# A nanobody against the proteic killer suppression protein

The target is the proteic killer suppression protein from Rhodospirillales.

Target sequence: MRDIKHRGLRELFENGQSRYVDKRFQKNALLILDHLDGIADLADCMGVRKFHPLIGNRAGQYAMSVSGNWRITFTWDGKDIVILDLEDYH

Starting nanobody, numbered sequentially rather than by an antibody scheme: EVQLVESGGGLVQPGGSLTLSCAASGFTFIIDFMAWYRQAPGKKRELVAGIFSDGYSFYMDSVKGRFTISRDNAKNSVYLQMNSLRAEDTAVYYCAAETDDDDDPGDLYTYWGQGTLVTVSS

Modelled complex:
């Protein structure tokens, strides 16, 4: 994992907590970040937390479910992950 | 008891078509996310296509334009229409259903079917 663009997720990953991430989501968000930091290939995401590609103008991005409609979005360049955002998906 | 049952697999020639079906039983609610995976001999299981209960669907690049996923929310059933089949589509195809736990947000449960074999060969 090369970078985390979202401040709250970066603080969560580095410190185990963040004031910018709802406490209800911090456990699962950290699990996702730890998983993505440890992958060798995108195949390691298969069947994990509703992993799927995004479509349309977001093509090239992927998502994993934190809880309900909330997801972490990221890119994969064939070698590394960049975490983009924690977003409500409707 | 929760159960996912795939059907519709078989032997087909290159360029042919098949429709896979998956019926999910034992749920009292509409499953949020259903997907098809496949696993070829000696390879890792890979995502093929998925669909959310609101109809948002997606496909991996290798099958885009050839495969169509659909669902029937009333039945918690998901379907995969496979057209223009190629030898590299030969695999065991698995249905998956992923749901949240109401009491612990983000506790996802993934349920898998037993798989249905698709063989594409002359």
């Amino acid at each position: 994992m090369r970078d985390i663009k979202h401040r709250g997720l970066r603080e969560l990953f580095e410190n185990g907590q963040s004031r910018y991430v709802d406490k209800r989501f911090q456990k699962n968000a950290l699990l996702i970040l730890d998983h993505l930091d440890g992958i060798a290939d995108l195949a390691d995401c298969m069947g994990v937390r509703k992993f799927h590609p995004l479509i349309g103008n977001r093509a090239g991005q992927y998502a994993m479910s934190v809880s309900g409609n909330w997801r972490i979005t990221f890119t994969w360049d064939g070698k590394d992950i960049v975490i983009l955002d924690l977003e409500d998906y409707h | 008891e929760v159960q996912l049952v795939e059907s519709g697999g078989g032997l087909v020639q290159p360029g042919g078509s098949l429709t896979l079906s998956c019926a999910a039983s034992g749920f009292t609610f509409i499953i949020d996310f259903m997907a098809w995976y496949r696993q070829a001999p000696g390879k890792k299981r890979e995502l093929v296509a998925g669909i959310f209960s609101d109809g948002y669907s997606f496909y991996m690049d290798s099958v885009k334009g050839r495969f169509t996923i659909s669902r029937d929310n009333a039945k918690n059933s998901v379907y995969l229409q496979m057209n223009s089949l190629r030898a590299e589509d030969t695999a065991v195809y698995y249905c998956a259903a992923e749901t949240d736990d109401d009491d612990d947000p983000g506790d996802l449960y993934t349920y898998w079917g037993q798989g249905t074999l698709v063989t594409v060969s002359s």

Nothing here is measured in a lab: every structure and every outcome comes from a computed prediction.

## L108E

Per the model, L108E probably leaves affinity about the same, so the starting design remains the incumbent, the best design so far. In the binder's CDR3 loop, L108 rests against target R49 and K50. Glutamate loses the K50 contact but stays against R49, adding a salt bridge and a hydrogen bond to its backbone. These polar gains may only repay the lost packing and the cost of taking a charge out of water.

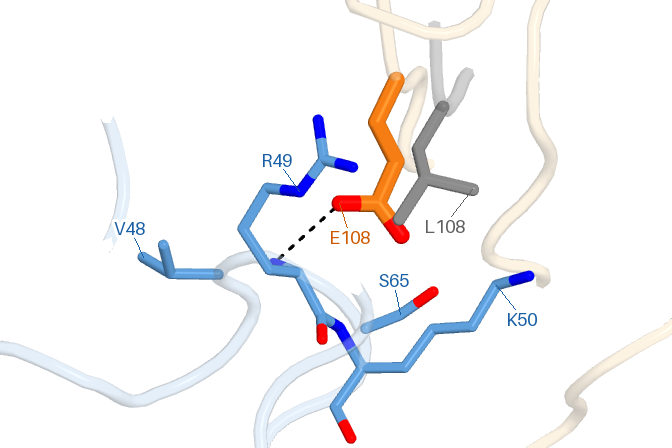
L108E, with the old side chain in gray, the new one in orange, and target V48, R49, K50 and S65 in blue. In every panel, a dashed line is a polar contact in that particular model; only those that persist from model to model count as bonds in the text.

## T110E

T110E is evaluated for its effect on binding, and the predicted call is favorable. Both threonine and glutamate at this CDR3 position only graze target G47, so direct contacts do not explain the gain. The added negative charge may suit a target loop that carries R49 and K50. This design becomes the incumbent.

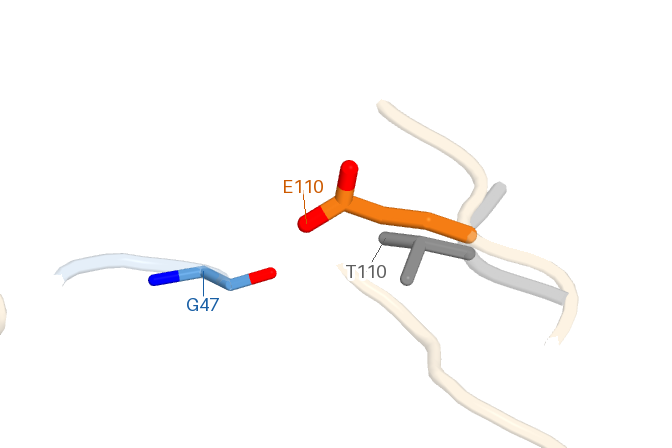
T110E beside target G47.

## F52S

The F52S design is assessed next, and its predicted binding is far weaker than the incumbent's. F52, in CDR2, lies against target K50, H52 and R71. Serine replaces its broad nonpolar ring with a small polar group, and the model can no longer place the binder reliably. The fit of the ring against these three side chains is probably what is missed.

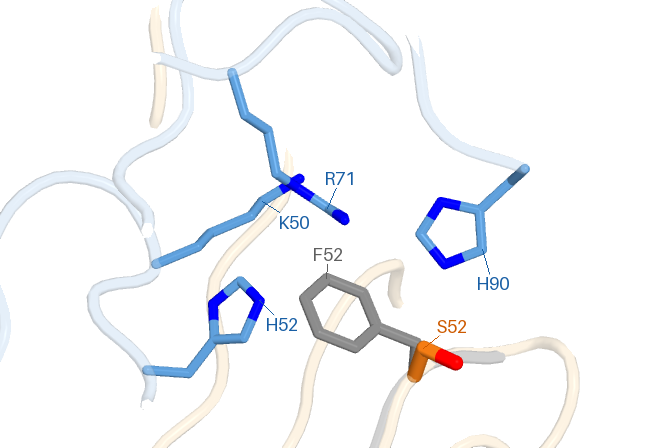
F52S laid onto the earlier design's pose, with target K50, H52, R71 and H90.

## F52G

With F52G, the binder is predicted to bind far more weakly than the incumbent. Glycine offers target K50, H52 and R71 no side chain at all, and it may also loosen CDR2. No dependable binding geometry emerges, which again suggests that the ring supplies necessary packing.

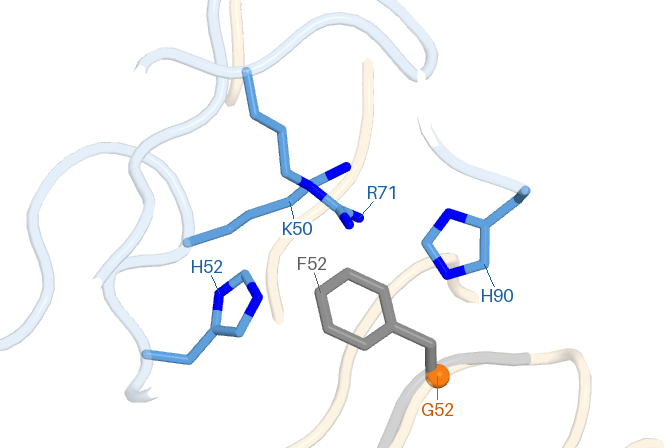
F52G superimposed on the earlier design's pose, near target K50, H52, R71 and H90.

## F52Y

In terms of predicted binding, F52Y makes the binder far inferior to the incumbent. Tyrosine retains the ring that meets target K50, H52 and R71 and adds only a hydroxyl, yet the placement of the binder becomes uncertain. Aromatic character alone is apparently insufficient. The site may have no room for the hydroxyl, or no hydrogen-bonding partner for it.

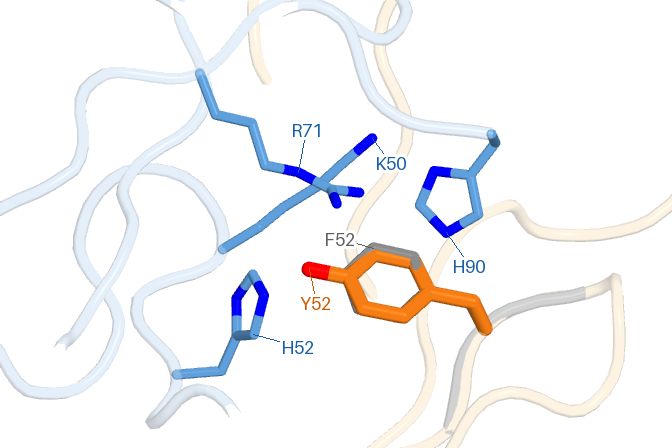
F52Y laid onto the earlier design's pose, among target K50, H52, R71 and H90.

## F52K

According to the model, F52K probably lowers affinity sharply. Lysine would bring a flexible, positively charged chain toward target K50 and R71, where repulsion is plausible, although the complex is too uncertain to show this. Together, the four substitutions suggest a need for the particular shape and nonpolar surface of phenylalanine. The incumbent keeps F52.

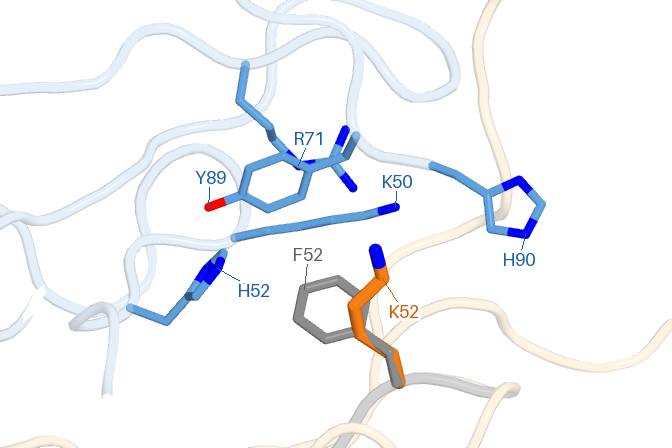
F52K with target K50, H52, R71, Y89 and H90.

## Y56L

For Y56L, the predicted effect on binding is unfavorable. Y56 in CDR2 leans on target I55, whereas leucine makes no lasting contact with the target. Binder Y37 gains packing against target G47, but this does not compensate. Leucine is chemically a reasonable partner for isoleucine, so the likely problem is its shorter reach. Y56 stays.

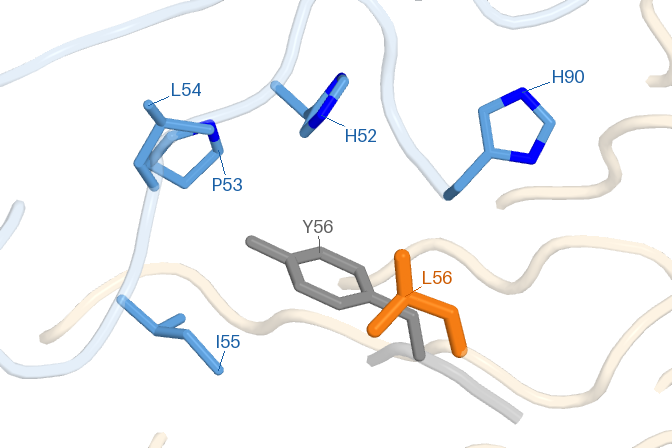
Y56L near target H52, P53, L54, I55 and H90.

## D54N

The design assessed here carries D54N, and its modelled binding is weaker than the incumbent's. D54 in CDR2 brushes target H90, and asparagine loses even that contact, although binder Y37 again picks up packing against target G47. Because the two side chains are nearly the same size, the loss probably reflects the missing charge or altered hydrogen bonding. D54 is retained.

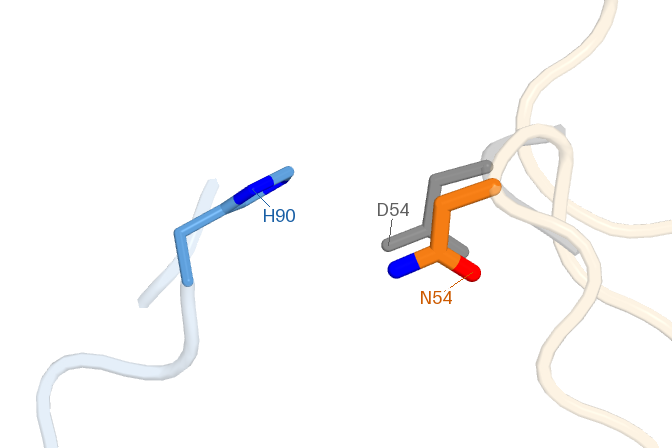
D54N beside target H90.

## F33N

The F33N binder is expected to bind far more weakly than the incumbent. F33 in CDR1 presses against target K50, and with asparagine the model finds no reliable arrangement of the complex. An aromatic ring can cover the hydrocarbon portion of a lysine, something a small polar amide presumably does poorly. F33 remains.

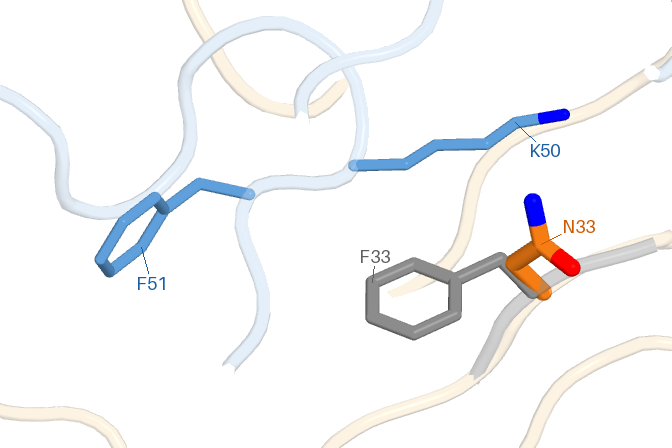
F33N laid onto the earlier design's pose, with target K50 and F51.

## E98Q

In predicted binding, E98Q leaves the binder about on par with the incumbent. E98 in CDR3 lies against target K50 and hydrogen-bonds to its backbone. Glutamine preserves both interactions and adds a hydrogen bond to the backbone of target G47. Meanwhile, binder framework residues Y37 and L47 lose contact with target M46, and Y37 loses its own bond to G47. The charge seems dispensable, with gains and losses perhaps cancelling, and the incumbent keeps E98.

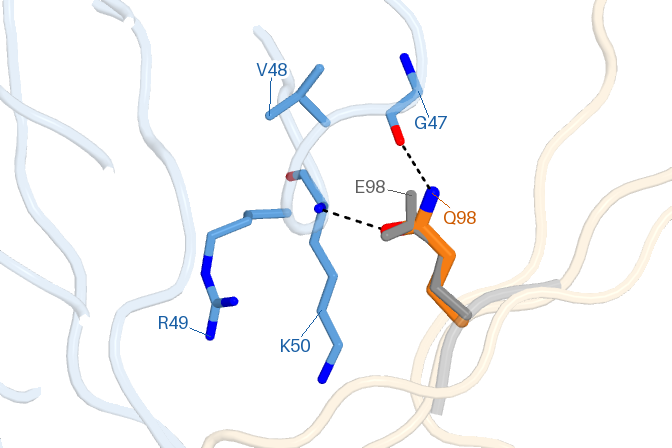
E98Q with target G47, V48, R49 and K50.

## S57K

Per the model, S57K probably boosts affinity. This CDR2 position has only a glancing contact with target I55, whether it holds serine or lysine, so the contacts leave the improvement unexplained. The design becomes the incumbent, carrying both T110E and S57K.

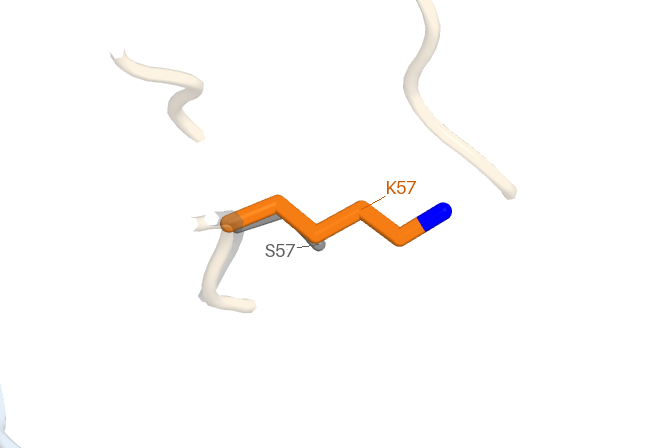
S57K, with no target residue close enough to be drawn.

## D102P

D102P is evaluated next, and the computed call on binding is strongly favorable. Neither aspartate nor proline at this CDR3 position keeps contact with the target, but hydrogen bonds appear elsewhere in the loop. Binder E98 now bonds to the backbone of target R49, and the backbone of binder G106 bonds to target S67.

Proline restricts backbone rotation and may hold CDR3 in a shape suited to binding. Removing one charge from a run of aspartates could also help. D102P joins T110E and S57K in the new incumbent.

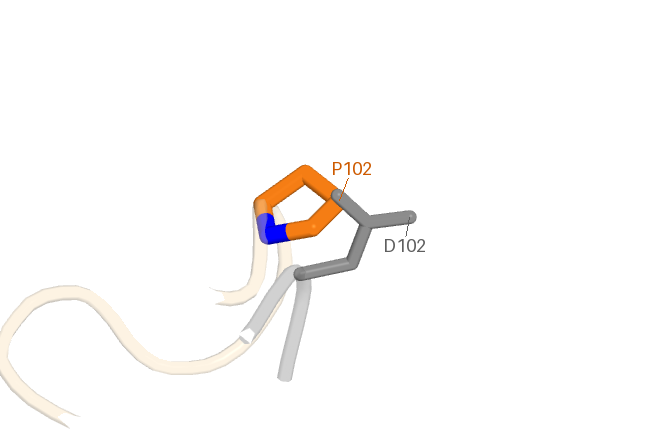
D102P, with no target residue near enough to appear.

## F58L

The F58L design has far weaker predicted binding than the incumbent. F58 in CDR2 sits against target H52 and P53, both of which offer rings for an aromatic face to cover. With leucine, the model cannot settle on a bound position. A smaller, branched side chain probably cannot replace that flat surface, even though it is hydrophobic. F58 stays.

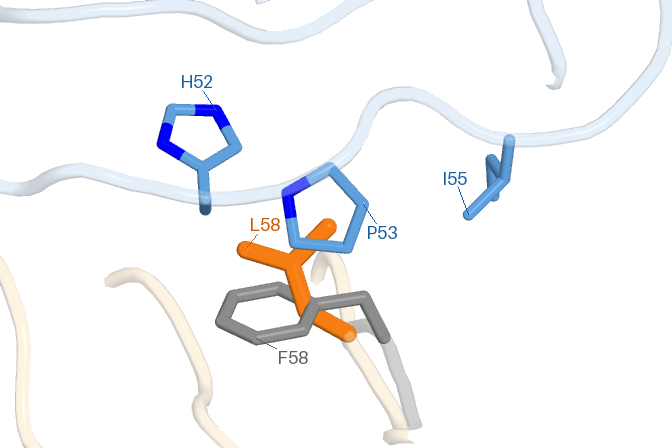
F58L superimposed on the earlier design's pose, with target H52, P53 and I55.

## D100E

With D100E, the binder is predicted to bind more weakly than the incumbent. D100 in CDR3 forms a salt bridge with target K50 and a hydrogen bond to the backbone of target G68. Glutamate keeps the G68 bond but gives up the salt bridge, instead touching and hydrogen-bonding to target S67.

The backbones of binder P105 and G106 lose their own bonds to S67, and a new contact between binder Y56 and target Y89 does not make up the difference. One extra methylene group appears to put a suitable charge in an unsuitable place, and the mutation is not kept.

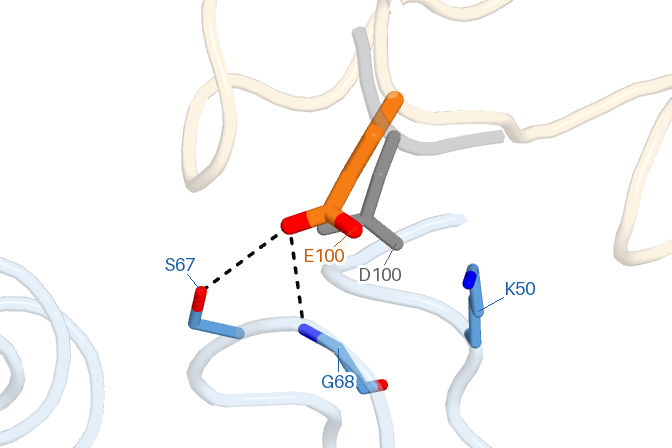
D100E with target K50, S67 and G68.

## D32Y

In terms of modelled binding, D32Y makes the binder far inferior to the incumbent. D32 in CDR1 nestles against target K50 and forms salt bridges with both K50 and R71. Tyrosine is neutral and much larger, and it yields no trustworthy model of the complex. Lost charge pairing, crowding or both could be responsible. D32 is retained.

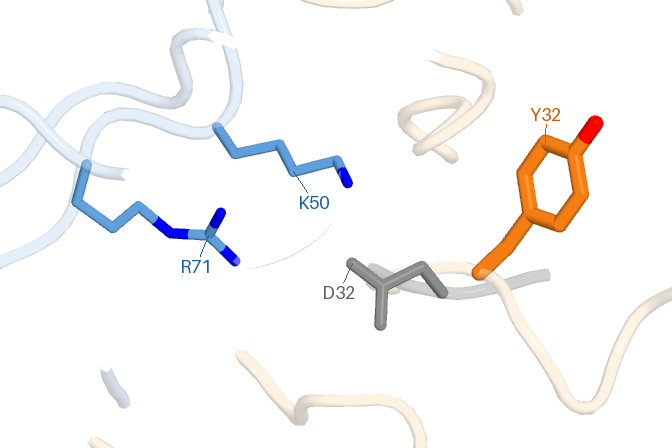
D32Y laid onto the earlier design's pose, beside target K50 and R71.

## D100Y

The model indicates that D100Y probably lowers affinity greatly. The mutation removes the carboxylate that links CDR3 to target K50 and G68, and the binder's position becomes uncertain. A bulky neutral ring cannot form the salt bridge and may also fit poorly here.

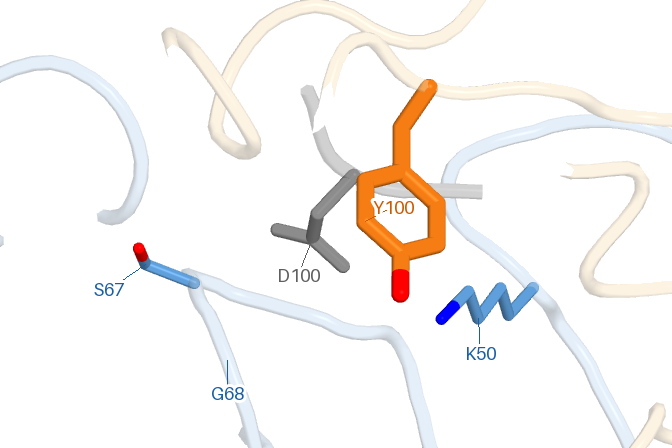
D100Y near target K50, S67 and G68.

## D100S

For D100S, the predicted call on binding is strongly unfavorable. Serine maintains neither the salt bridge to target K50 nor the bond to target G68. The losses extend further: binder Y37 leaves target M46, binder E98 loses its bond to the target R49 backbone, and binder P105 loses its backbone bond to target S67.

Since a small residue also fares badly, bulk alone cannot account for the results at this position. All three substitutions are consistent with a need for a negative charge at the reach of aspartate, and D100 stays.

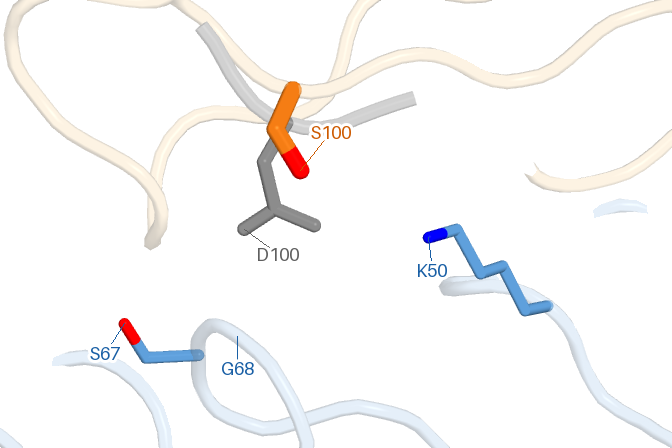
D100S beside target K50, S67 and G68.

## The design with S57K, D102P and T110E

The best design overall combines S57K, D102P and T110E. Its predicted binding is far better than that of the starting nanobody, and its interface is modelled with confidence.

Final sequence: EVQLVESGGGLVQPGGSLTLSCAASGFTFIIDFMAWYRQAPGKKRELVAGIFSDGYKFYMDSVKGRFTISRDNAKNSVYLQMNSLRAEDTAVYYCAAETDDPDDPGDLYEYWGQGTLVTVSS

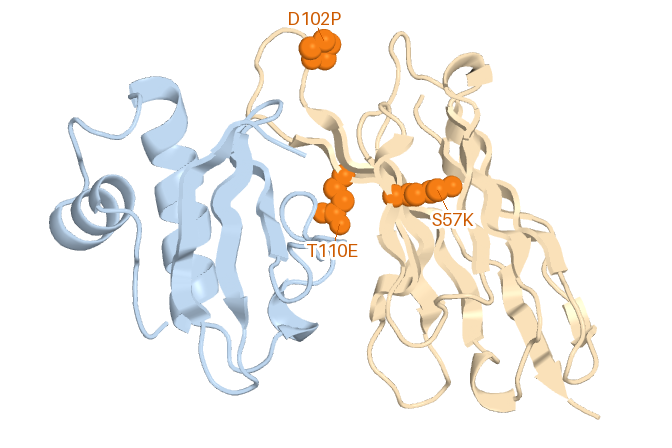
The whole final complex, with the target in pale blue, the binder in pale orange, and the side chains changed by S57K, D102P and T110E as orange spheres.

## What this target wants from a binder

The predictions favor a binder that surrounds target K50 with short acidic side chains and aromatic rings. Binder D32 and D100 pair with its charge, D32 also reaches target R71, and binder F33 and F52 supply packing. Binder position 98 hydrogen-bonds to the target backbone there and accepts glutamate or glutamine, while position 108 meets target R49 with either leucine or glutamate.

In CDR2, the favored residues are F58 against target H52 and P53, Y56 against target I55, and D54 at target H90. Binder framework residues Y37, L47 and M60 extend the interface over target M46, G47 and P53, although no mutation tests them. The improvements come from positions with little or no direct contact: lysine at 57, glutamate at 110 and especially proline at 102, which may help the CDR3 backbone bond to target S67.

The predictions disfavor replacing the binder's rings at 33, 52, 56 and 58 with nonaromatic side chains, or removing its acids at 32, 54 and 100. Even conservative mutations call for caution, since an added hydroxyl at 52 or an added methylene at 100 is enough to weaken predicted binding.